# Reading an antibody interface with a ParE-like toxin domain

The target, from a ParE-like toxin domain-containing protein: MIKVQLSNDNVLRVHYKAPQRIITKAVQLANEFINGSLLPRKLSNGKLRVIDVDTNNRIVIESTGKINLYEHQQYNKKIKLISR

The starting antibody Fv: VH: QVQLVQSGAEVKKPGSSVKVSCKASGYTFTSAFISWVRQAPGQGLEYLGIINPHNGSTNYNEKFKGRVTITADKSTSTAYMELSSLRSEDTAVYYCARYLARLSLEEYKKSVWGQGTMVTVSS VL: DVVMTQSPLSLPVTLGQPASISCRSSQSRTDSDRNPVIYWFQQRPGQSPRRLIYEISDRSSGVPDRFSGSGSGTDFTLKISRVEAEDVGVYYCMQVIKQTFTFGQGTKLEIK

Computed backbone of the complex, before any changes:
Amino acid sequence: MIKVQLSNDNVLRVHYKAPQRIITKAVQLANEFINGSLLPRKLSNGKLRVIDVDTNNRIVIESTGKINLYEHQQYNKKIKLISR
Amino acid sequence: QVQLVQSGAEVKKPGSSVKVSCKASGYTFTSAFISWVRQAPGQGLEYLGIINPHNGSTNYNEKFKGRVTITADKSTSTAYMELSSLRSEDTAVYYCARYLARLSLEEYKKSVWGQGTMVTVSS
Amino acid sequence: DVVMTQSPLSLPVTLGQPASISCRSSQSRTDSDRNPVIYWFQQRPGQSPRRLIYEISDRSSGVPDRFSGSGSGTDFTLKISRVEAEDVGVYYCMQVIKQTFTFGQGTKLEIK
């Protein structure tokens, strides 16, 4: 896991070896969310918010405010655990 | 607990400036943006600008043509809004409000506004 | 420039009856399929505004579940399932685009 600086004191937590183009796009989307300009998807109970980077890459925003980048297989495993 | 407390009412002459303060308490000041909104008597809400207190970055409503300056002092947990070259139409109640950034969901759910500061511009 | 148009501007309602306020944006979000970020605020007489709804449909802390938000594209709605006396005030929608906040003109809700 690496940490990538966002436009404020927040960080994007990258949980796999992501291509730079994906990290760049994820940083842009995360900054739009932090600035209140981007509406995330809400999962079943509303405690988890998700931004689709593309079909294979997801930003997951935890209720604590932590912002994570997952590859789609990691994302699917994470969502199954939370949805129990 | 979480609150924004603004400075008191002001009476100003046209052409002068006003600086309104907004003191935050009950949360980490740098974890959220502070936005500024005004309301002229009998009118709706109007956005002035926003600041990220963490790094001082701002965004302003272009309507004010560089007349507005928003700042933050981390050491006192206080945001400021200064409006220069005042006109009678700038007579309004000025509000600060806390906005997103790094807030947890539990903090983000809370609506936090200052009490408002009346600024009267008259000759 | 984005314009947010509320309807109606004046809303007299019988106590206990439903109320509905609509908000239309002159511009949808054009850089993706994502809906715009829409907020609803309530301002009771003589008070600061308070946020009722964030992100189109989520209630702020302490907001009763008789308030609900919905919509997509350019059309958004605030509903009150049963109006109570404390609901008197002015309601504003707001859209956020690139940190610019654009408010609607307000809807004054009164008990008739």

The site spans the target's N8 loop, the helix and loop from E32 to K42, and the turn around S63. Binder residues are marked HC (heavy chain) or LC (light chain), each numbered sequentially; all others belong to the target. Every structure and binding change here is computed, and none is measured. Each round tests swaps on the template, the best design so far.

## The S37 and N8 loops

Is the LC K98->S variant predicted to bind more strongly than the template? The lysine's backbone hydrogen-bonds to target S37.

No, it is equivalent, and the template stays. Serine makes the same backbone bond, suggesting that the lysine side chain adds little.

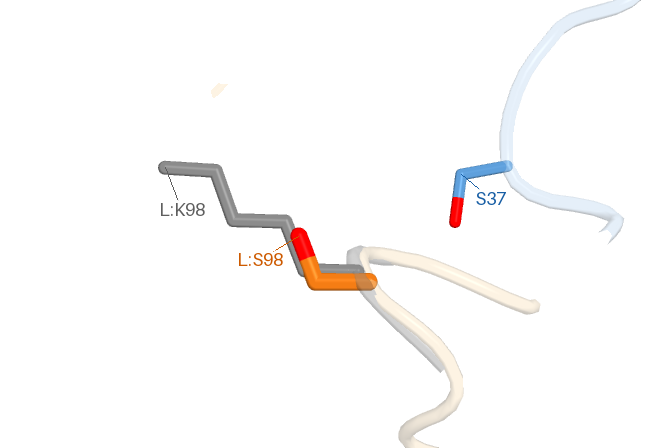
LC K98->S beside target S37, with the old side chain gray, the new one orange and the target blue. Here and below, any dashes link polar atoms that lie close in one sampled model; a bond that most other predictions lack is treated as absent in the text.

Does HC H54->Y + HC Y99->R help or harm predicted binding? The histidine rests against target N8 and D9 and bonds to D9's backbone; the old tyrosine touches G36 and bonds to its backbone.

It helps, and both swaps enter the template. HC Y54 hydrogen-bonds to target Q5 and covers S7 through D9, while HC R99 has no stable partner. Elsewhere, LC R34 gains a salt bridge to target E32. This round cannot apportion the credit.

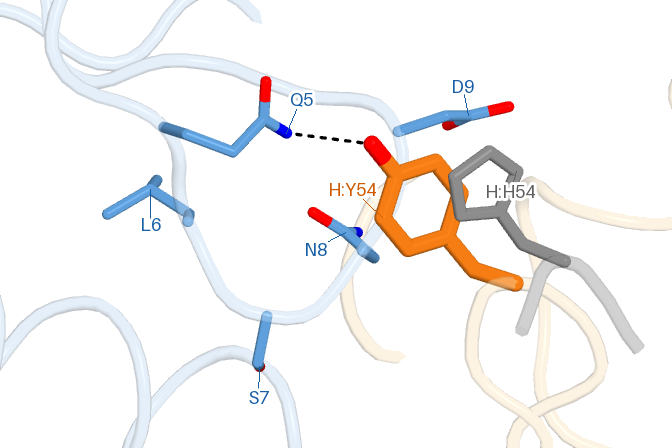
HC H54->Y with target Q5 through D9.

Up, down or flat: where does HC A101->D send predicted binding? The alanine has no lasting target contact in this template.

Sharply down. The complex cannot be modelled reliably, so contacts offer no explanation; there may be too little room for a larger, charged group.

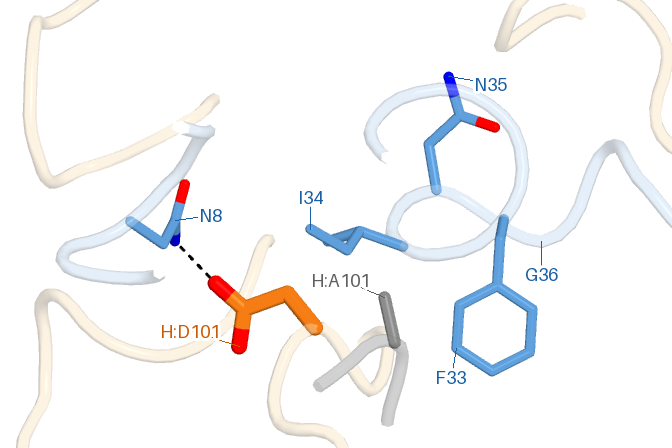
HC A101->D with target N8 and F33 through G36.

Does HC L105->N + LC R34->K make a stronger predicted binder? The leucine touches target S63, with a hydrogen bond between their backbones, and the arginine pairs with E32.

No, an equivalent one, so neither swap is kept. Both positions lose their contacts, but HC T30, HC N52 and HC A101 engage target N8, perhaps compensating.

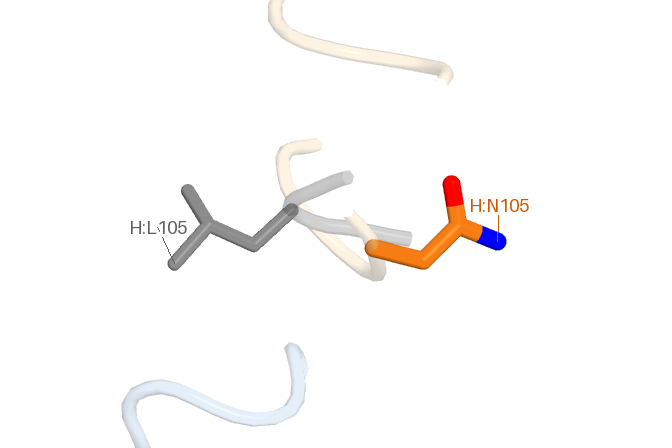
HC L105->N, with the old binder overlaid on the new pose and no target residue near enough to draw.

Is HC Y54->T expected to help or harm binding? The tyrosine bonds to target Q5 and lies across S7, N8 and D9.

It helps, and joins the template. Threonine hydrogen-bonds to target N8, as does the HC T30 backbone, while HC N52 trades its bond to S7's backbone for bonds to S7 and N8. A smaller residue probably lets this polar network settle.

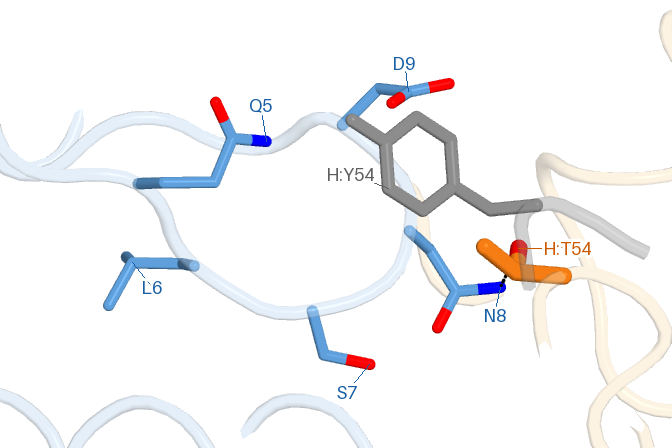
HC Y54->T beside target Q5 through D9.

## The helix end and the S63 turn

Does predicted binding rise, fall or hold with LC Q99->K? The glutamine touches target N35, and its backbone bonds to S37.

It falls. Lysine still meets N35 but loses the S37 bond, which may account for the drop.

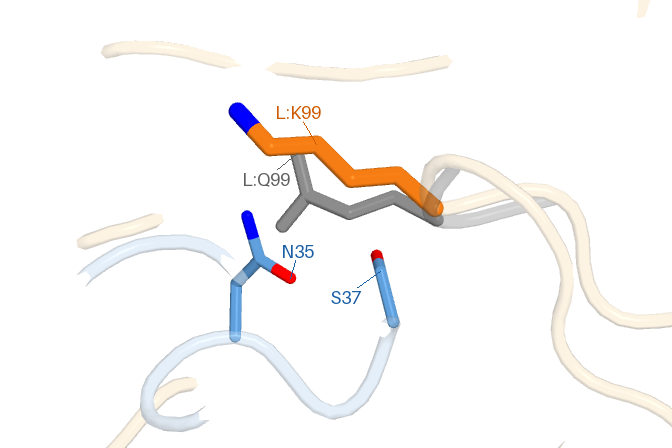
LC Q99->K with target N35 and S37.

Is the HC R99->I variant modelled as the stronger binder? The arginine now just grazes target N35 and G36.

No, far weaker. Isoleucine finds no regular partner, and HC T30, HC N52 and HC A101 each lose a contact with target S7 or N8. A branched hydrophobic residue here may unsettle the neighbouring loops.

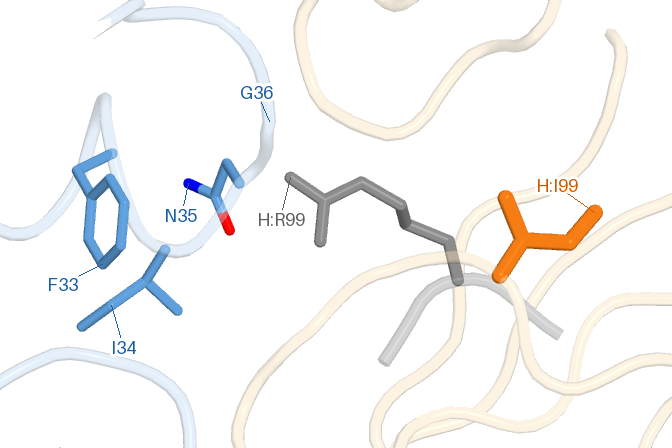
HC R99->I with target F33 through G36.

Does HC L105->Y + LC R34->P help or harm computed binding? The old residues hold target S63 and E32, respectively.

It harms greatly, leaving no trustworthy model of the complex. Proline could distort its loop, or tyrosine could crowd the turn; the pair does not tell us which.

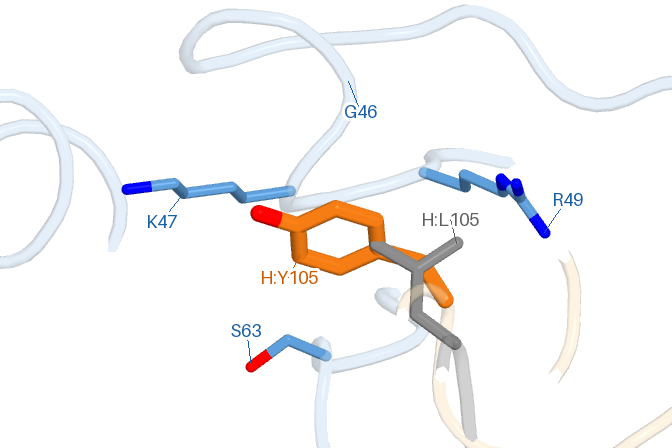
HC L105->Y with target G46, K47, R49 and S63.

## The hydrophobic patch and its borders

Up, down or flat: what is predicted for HC A101->M + HC L103->F? Alanine now touches target N8 and bonds through its backbone to N10. Leucine nestles against a hydrophobic patch of target F33, I34, I61, G65 and I67.

Down. Methionine keeps N8 but loses N10, and phenylalanine only skims T64 and G65. Extra bulk at either position could spoil the fit.

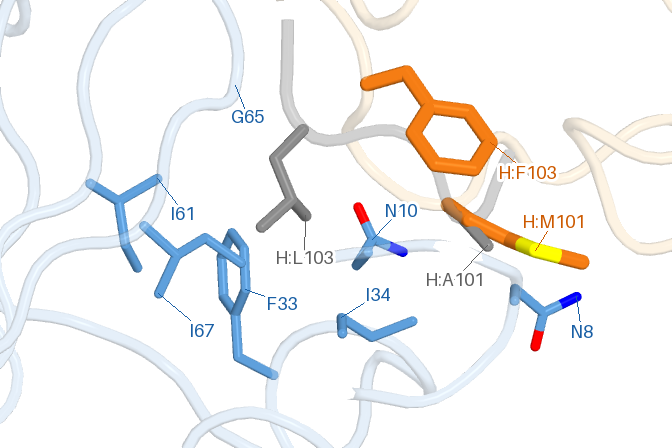
HC A101->M + HC L103->F with target residues including N8, N10, F33 and I67.

Is HC L103->P + HC L105->E predicted to outbind the template? These leucines contact the hydrophobic patch and target S63, respectively.

No, it is level, and the template stands. Proline's nonpolar ring retains the patch except for I34. Glutamate preserves the S63 contacts, plausibly because a bond between backbones needs no particular side chain.

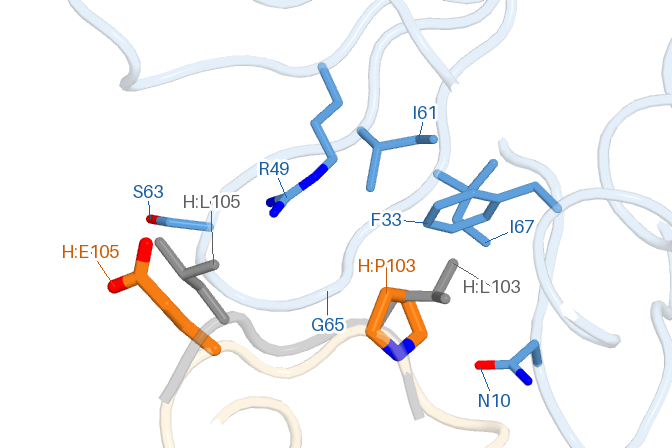
HC L103->P + HC L105->E with target residues including F33, I61, S63 and I67.

Does HC T54->D help or harm modelled binding? Threonine hydrogen-bonds to target N8.

Neither, really, so threonine stays. Aspartate sits against N8, and HC N52 loses its S7 bond. Being small and polar seems to count for more here than one particular bond.

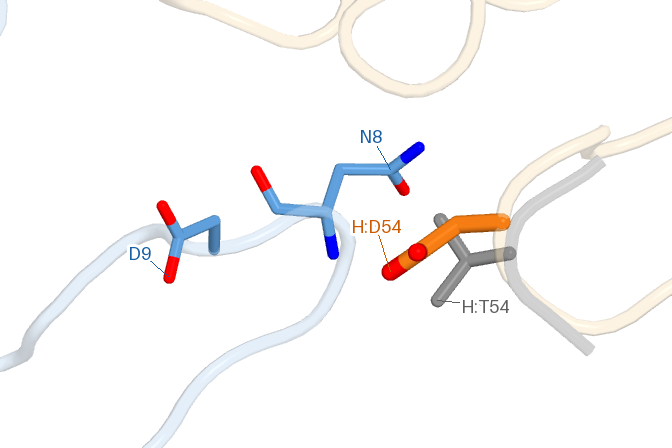
HC T54->D beside target N8 and D9.

Which way, if any, does HC R99->N + LC N35->Y move predicted binding? The arginine brushes target N35 and G36, while LC N35 leans on target L39.

Far down. HC N99 has no sustained contact, and the tyrosine scarcely reaches L39. Despite some new contacts nearby, HC N52, HC A101 and LC Q99 lose hydrogen bonds, suggesting a wider disturbance that either swap could cause.

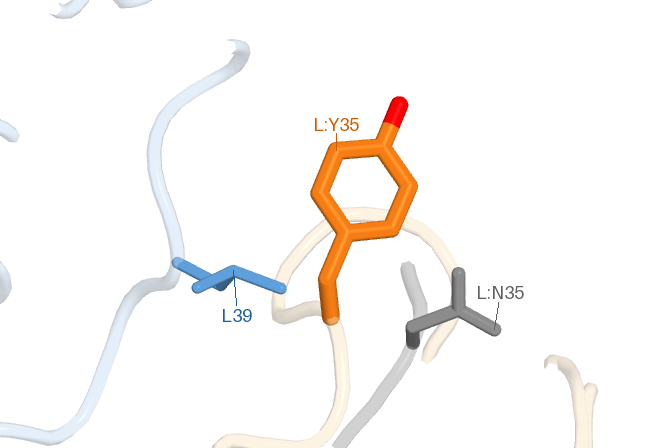
LC N35->Y beside target L39.

Is the HC A101->W variant a stronger predicted binder? Alanine contacts target N8 and N10.

No, much weaker. Tryptophan touches N8 and I34, but the N10 bond disappears, HC F33 leaves target I34, and two bonds to S7 and N8 go. The large ring probably wedges its neighbours away.

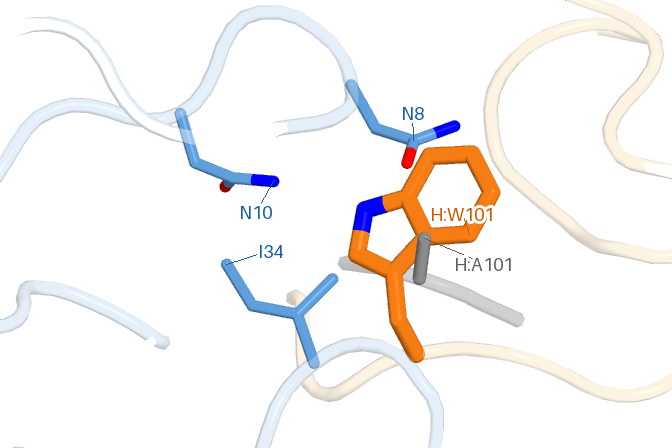
HC A101->W with target N8, N10 and I34.

Should we expect HC F33->Y + LC R34->W to help or harm? Phenylalanine lies against target I34 and N35; arginine forms the salt bridge with E32.

The predicted harm is large. Tyrosine keeps only N35, and tryptophan holds nothing consistently. Lost hydrophobic packing, poorly accommodated bulk or both may be responsible.

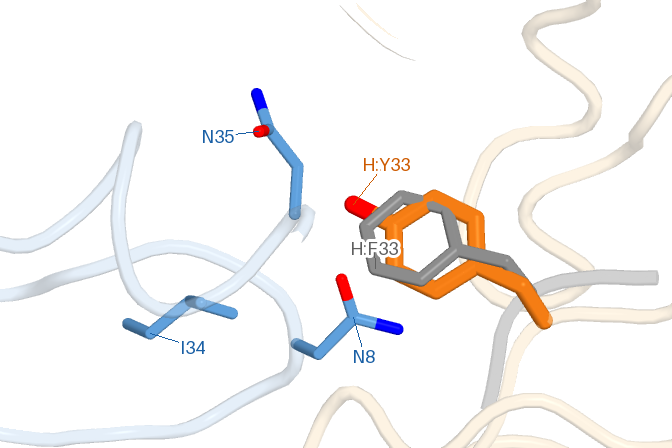
HC F33->Y with target N8, I34 and N35.

Up, down or flat: how does HC L103->Q affect computed binding? Leucine covers the patch around target F33 and I67.

Steeply down. Glutamine merely brushes G65, the binder shifts, and LC D58 loses a salt bridge to target R49. A polar amide appears to be a poor substitute for a nonpolar anchor.

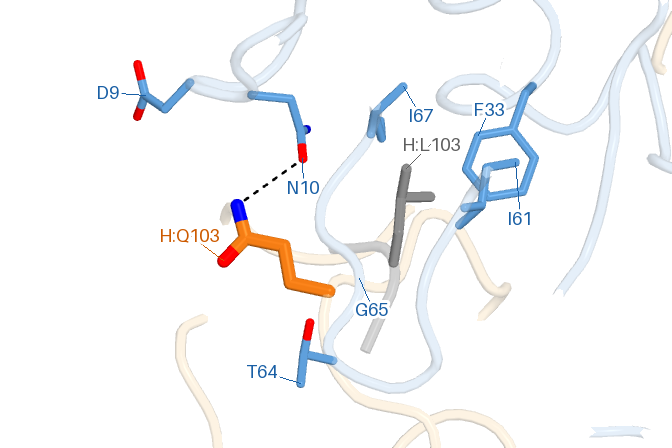
HC L103->Q with target residues including F33, I61, G65 and I67.

## The heavy-chain loops facing the helix and N8

Is HC Y108->R predicted to bind more strongly than the template? The tyrosine makes no persistent target contact.

Yes, and it becomes the template. Arginine lies against target F33, HC R99 bonds to the backbone of target I34, and HC L105 reaches K47. Arginine's flat, positive end suits aromatic rings, which may explain the gain.

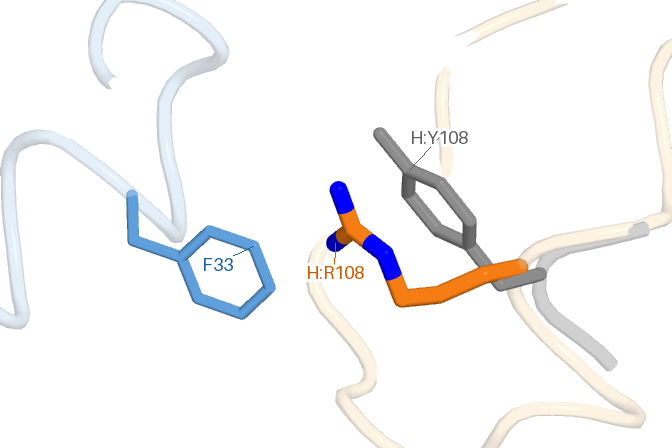
HC Y108->R beside target F33.

Does HC R99->Y help or harm predicted binding? Arginine now touches target N35 and hydrogen-bonds to the backbones of I34 and N35.

It harms. Tyrosine touches N35 and G36 and bonds to G36's backbone, while HC L105 loses K47. This isolates half of the earlier double swap: in this template arginine is preferred, probably because it can donate several bonds to carbonyls at the helix end.

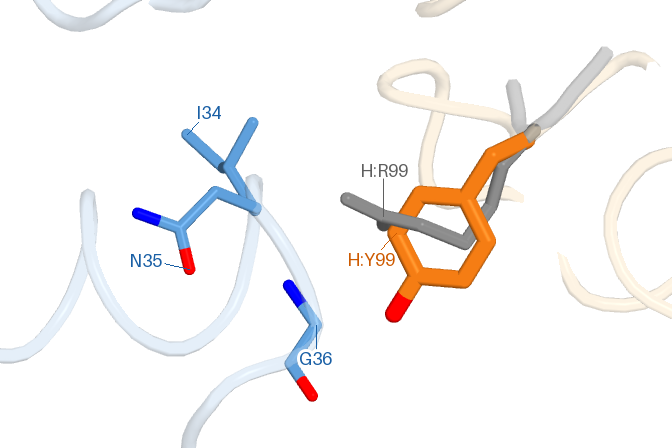
HC R99->Y with target I34, N35 and G36.

Is predicted binding up, down or flat after HC P53->T? Proline has no regular target partner.

Flat, and the template is unchanged. Threonine has none either. HC T54 adds packing against target N8, while HC T30 loses its N8 bond and HC L105 loses K47, apparently with little net effect.

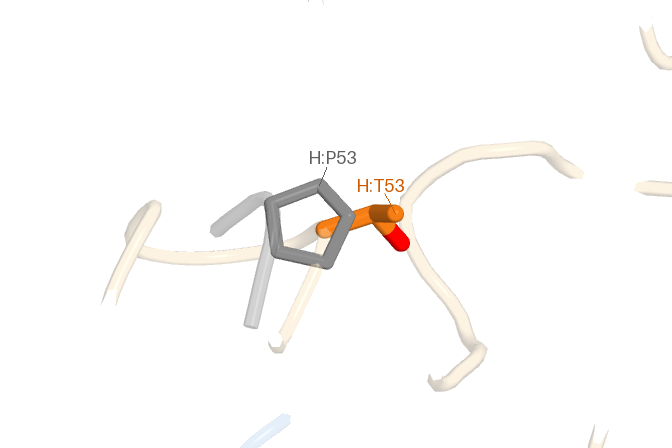
HC P53->T, with no target residue within drawing range.

## The whole interface

The best design carries HC H54->T + HC Y99->R + HC Y108->R. It is predicted to bind far better than the start, with a confidently modelled interface.

Its sequence: VH: QVQLVQSGAEVKKPGSSVKVSCKASGYTFTSAFISWVRQAPGQGLEYLGIINPTNGSTNYNEKFKGRVTITADKSTSTAYMELSSLRSEDTAVYYCARRLARLSLEERKKSVWGQGTMVTVSS VL: DVVMTQSPLSLPVTLGQPASISCRSSQSRTDSDRNPVIYWFQQRPGQSPRRLIYEISDRSSGVPDRFSGSGSGTDFTLKISRVEAEDVGVYYCMQVIKQTFTFGQGTKLEIK

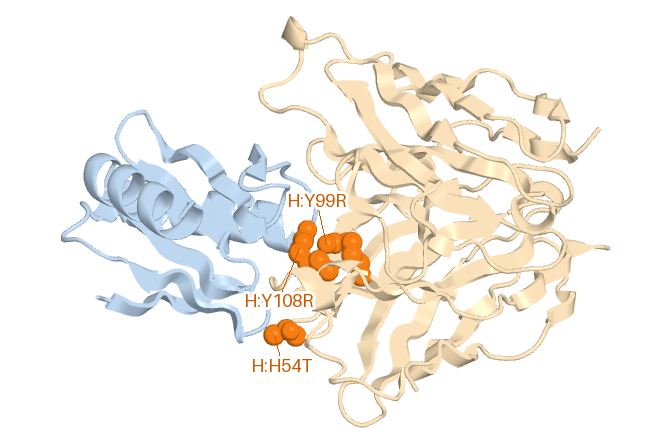
The final complex, with the target pale blue, the binder pale orange and side chains that differ from the start as orange spheres.

At the target's hydrophobic patch, the predictions favor a modest nonpolar side chain at HC 103: leucine, or proline in the one pairing tried. Along the helix they favor arginine at HC 99 for backbone bonds and at HC 108 against target F33, with HC F33 resting on I34 and N35. Around target N8 they favor alanine at HC 101 and a small polar residue at HC 54, supported by HC T30 and HC N52.

The favored design also keeps LC V37 and LC I56 against target L39, acidic LC E55 and LC D58 near K42 and R49, and LC Q99 bonded to S37, though of these only LC Q99 is tested. HC 53, HC 105 and LC 98 tolerate some change.

The predictions argue against aspartate or tryptophan at HC 101, glutamine at HC 103, isoleucine or tyrosine at HC 99, and lysine at LC 99. Keeping LC 34 basic also looks prudent, although that evidence comes only from paired swaps.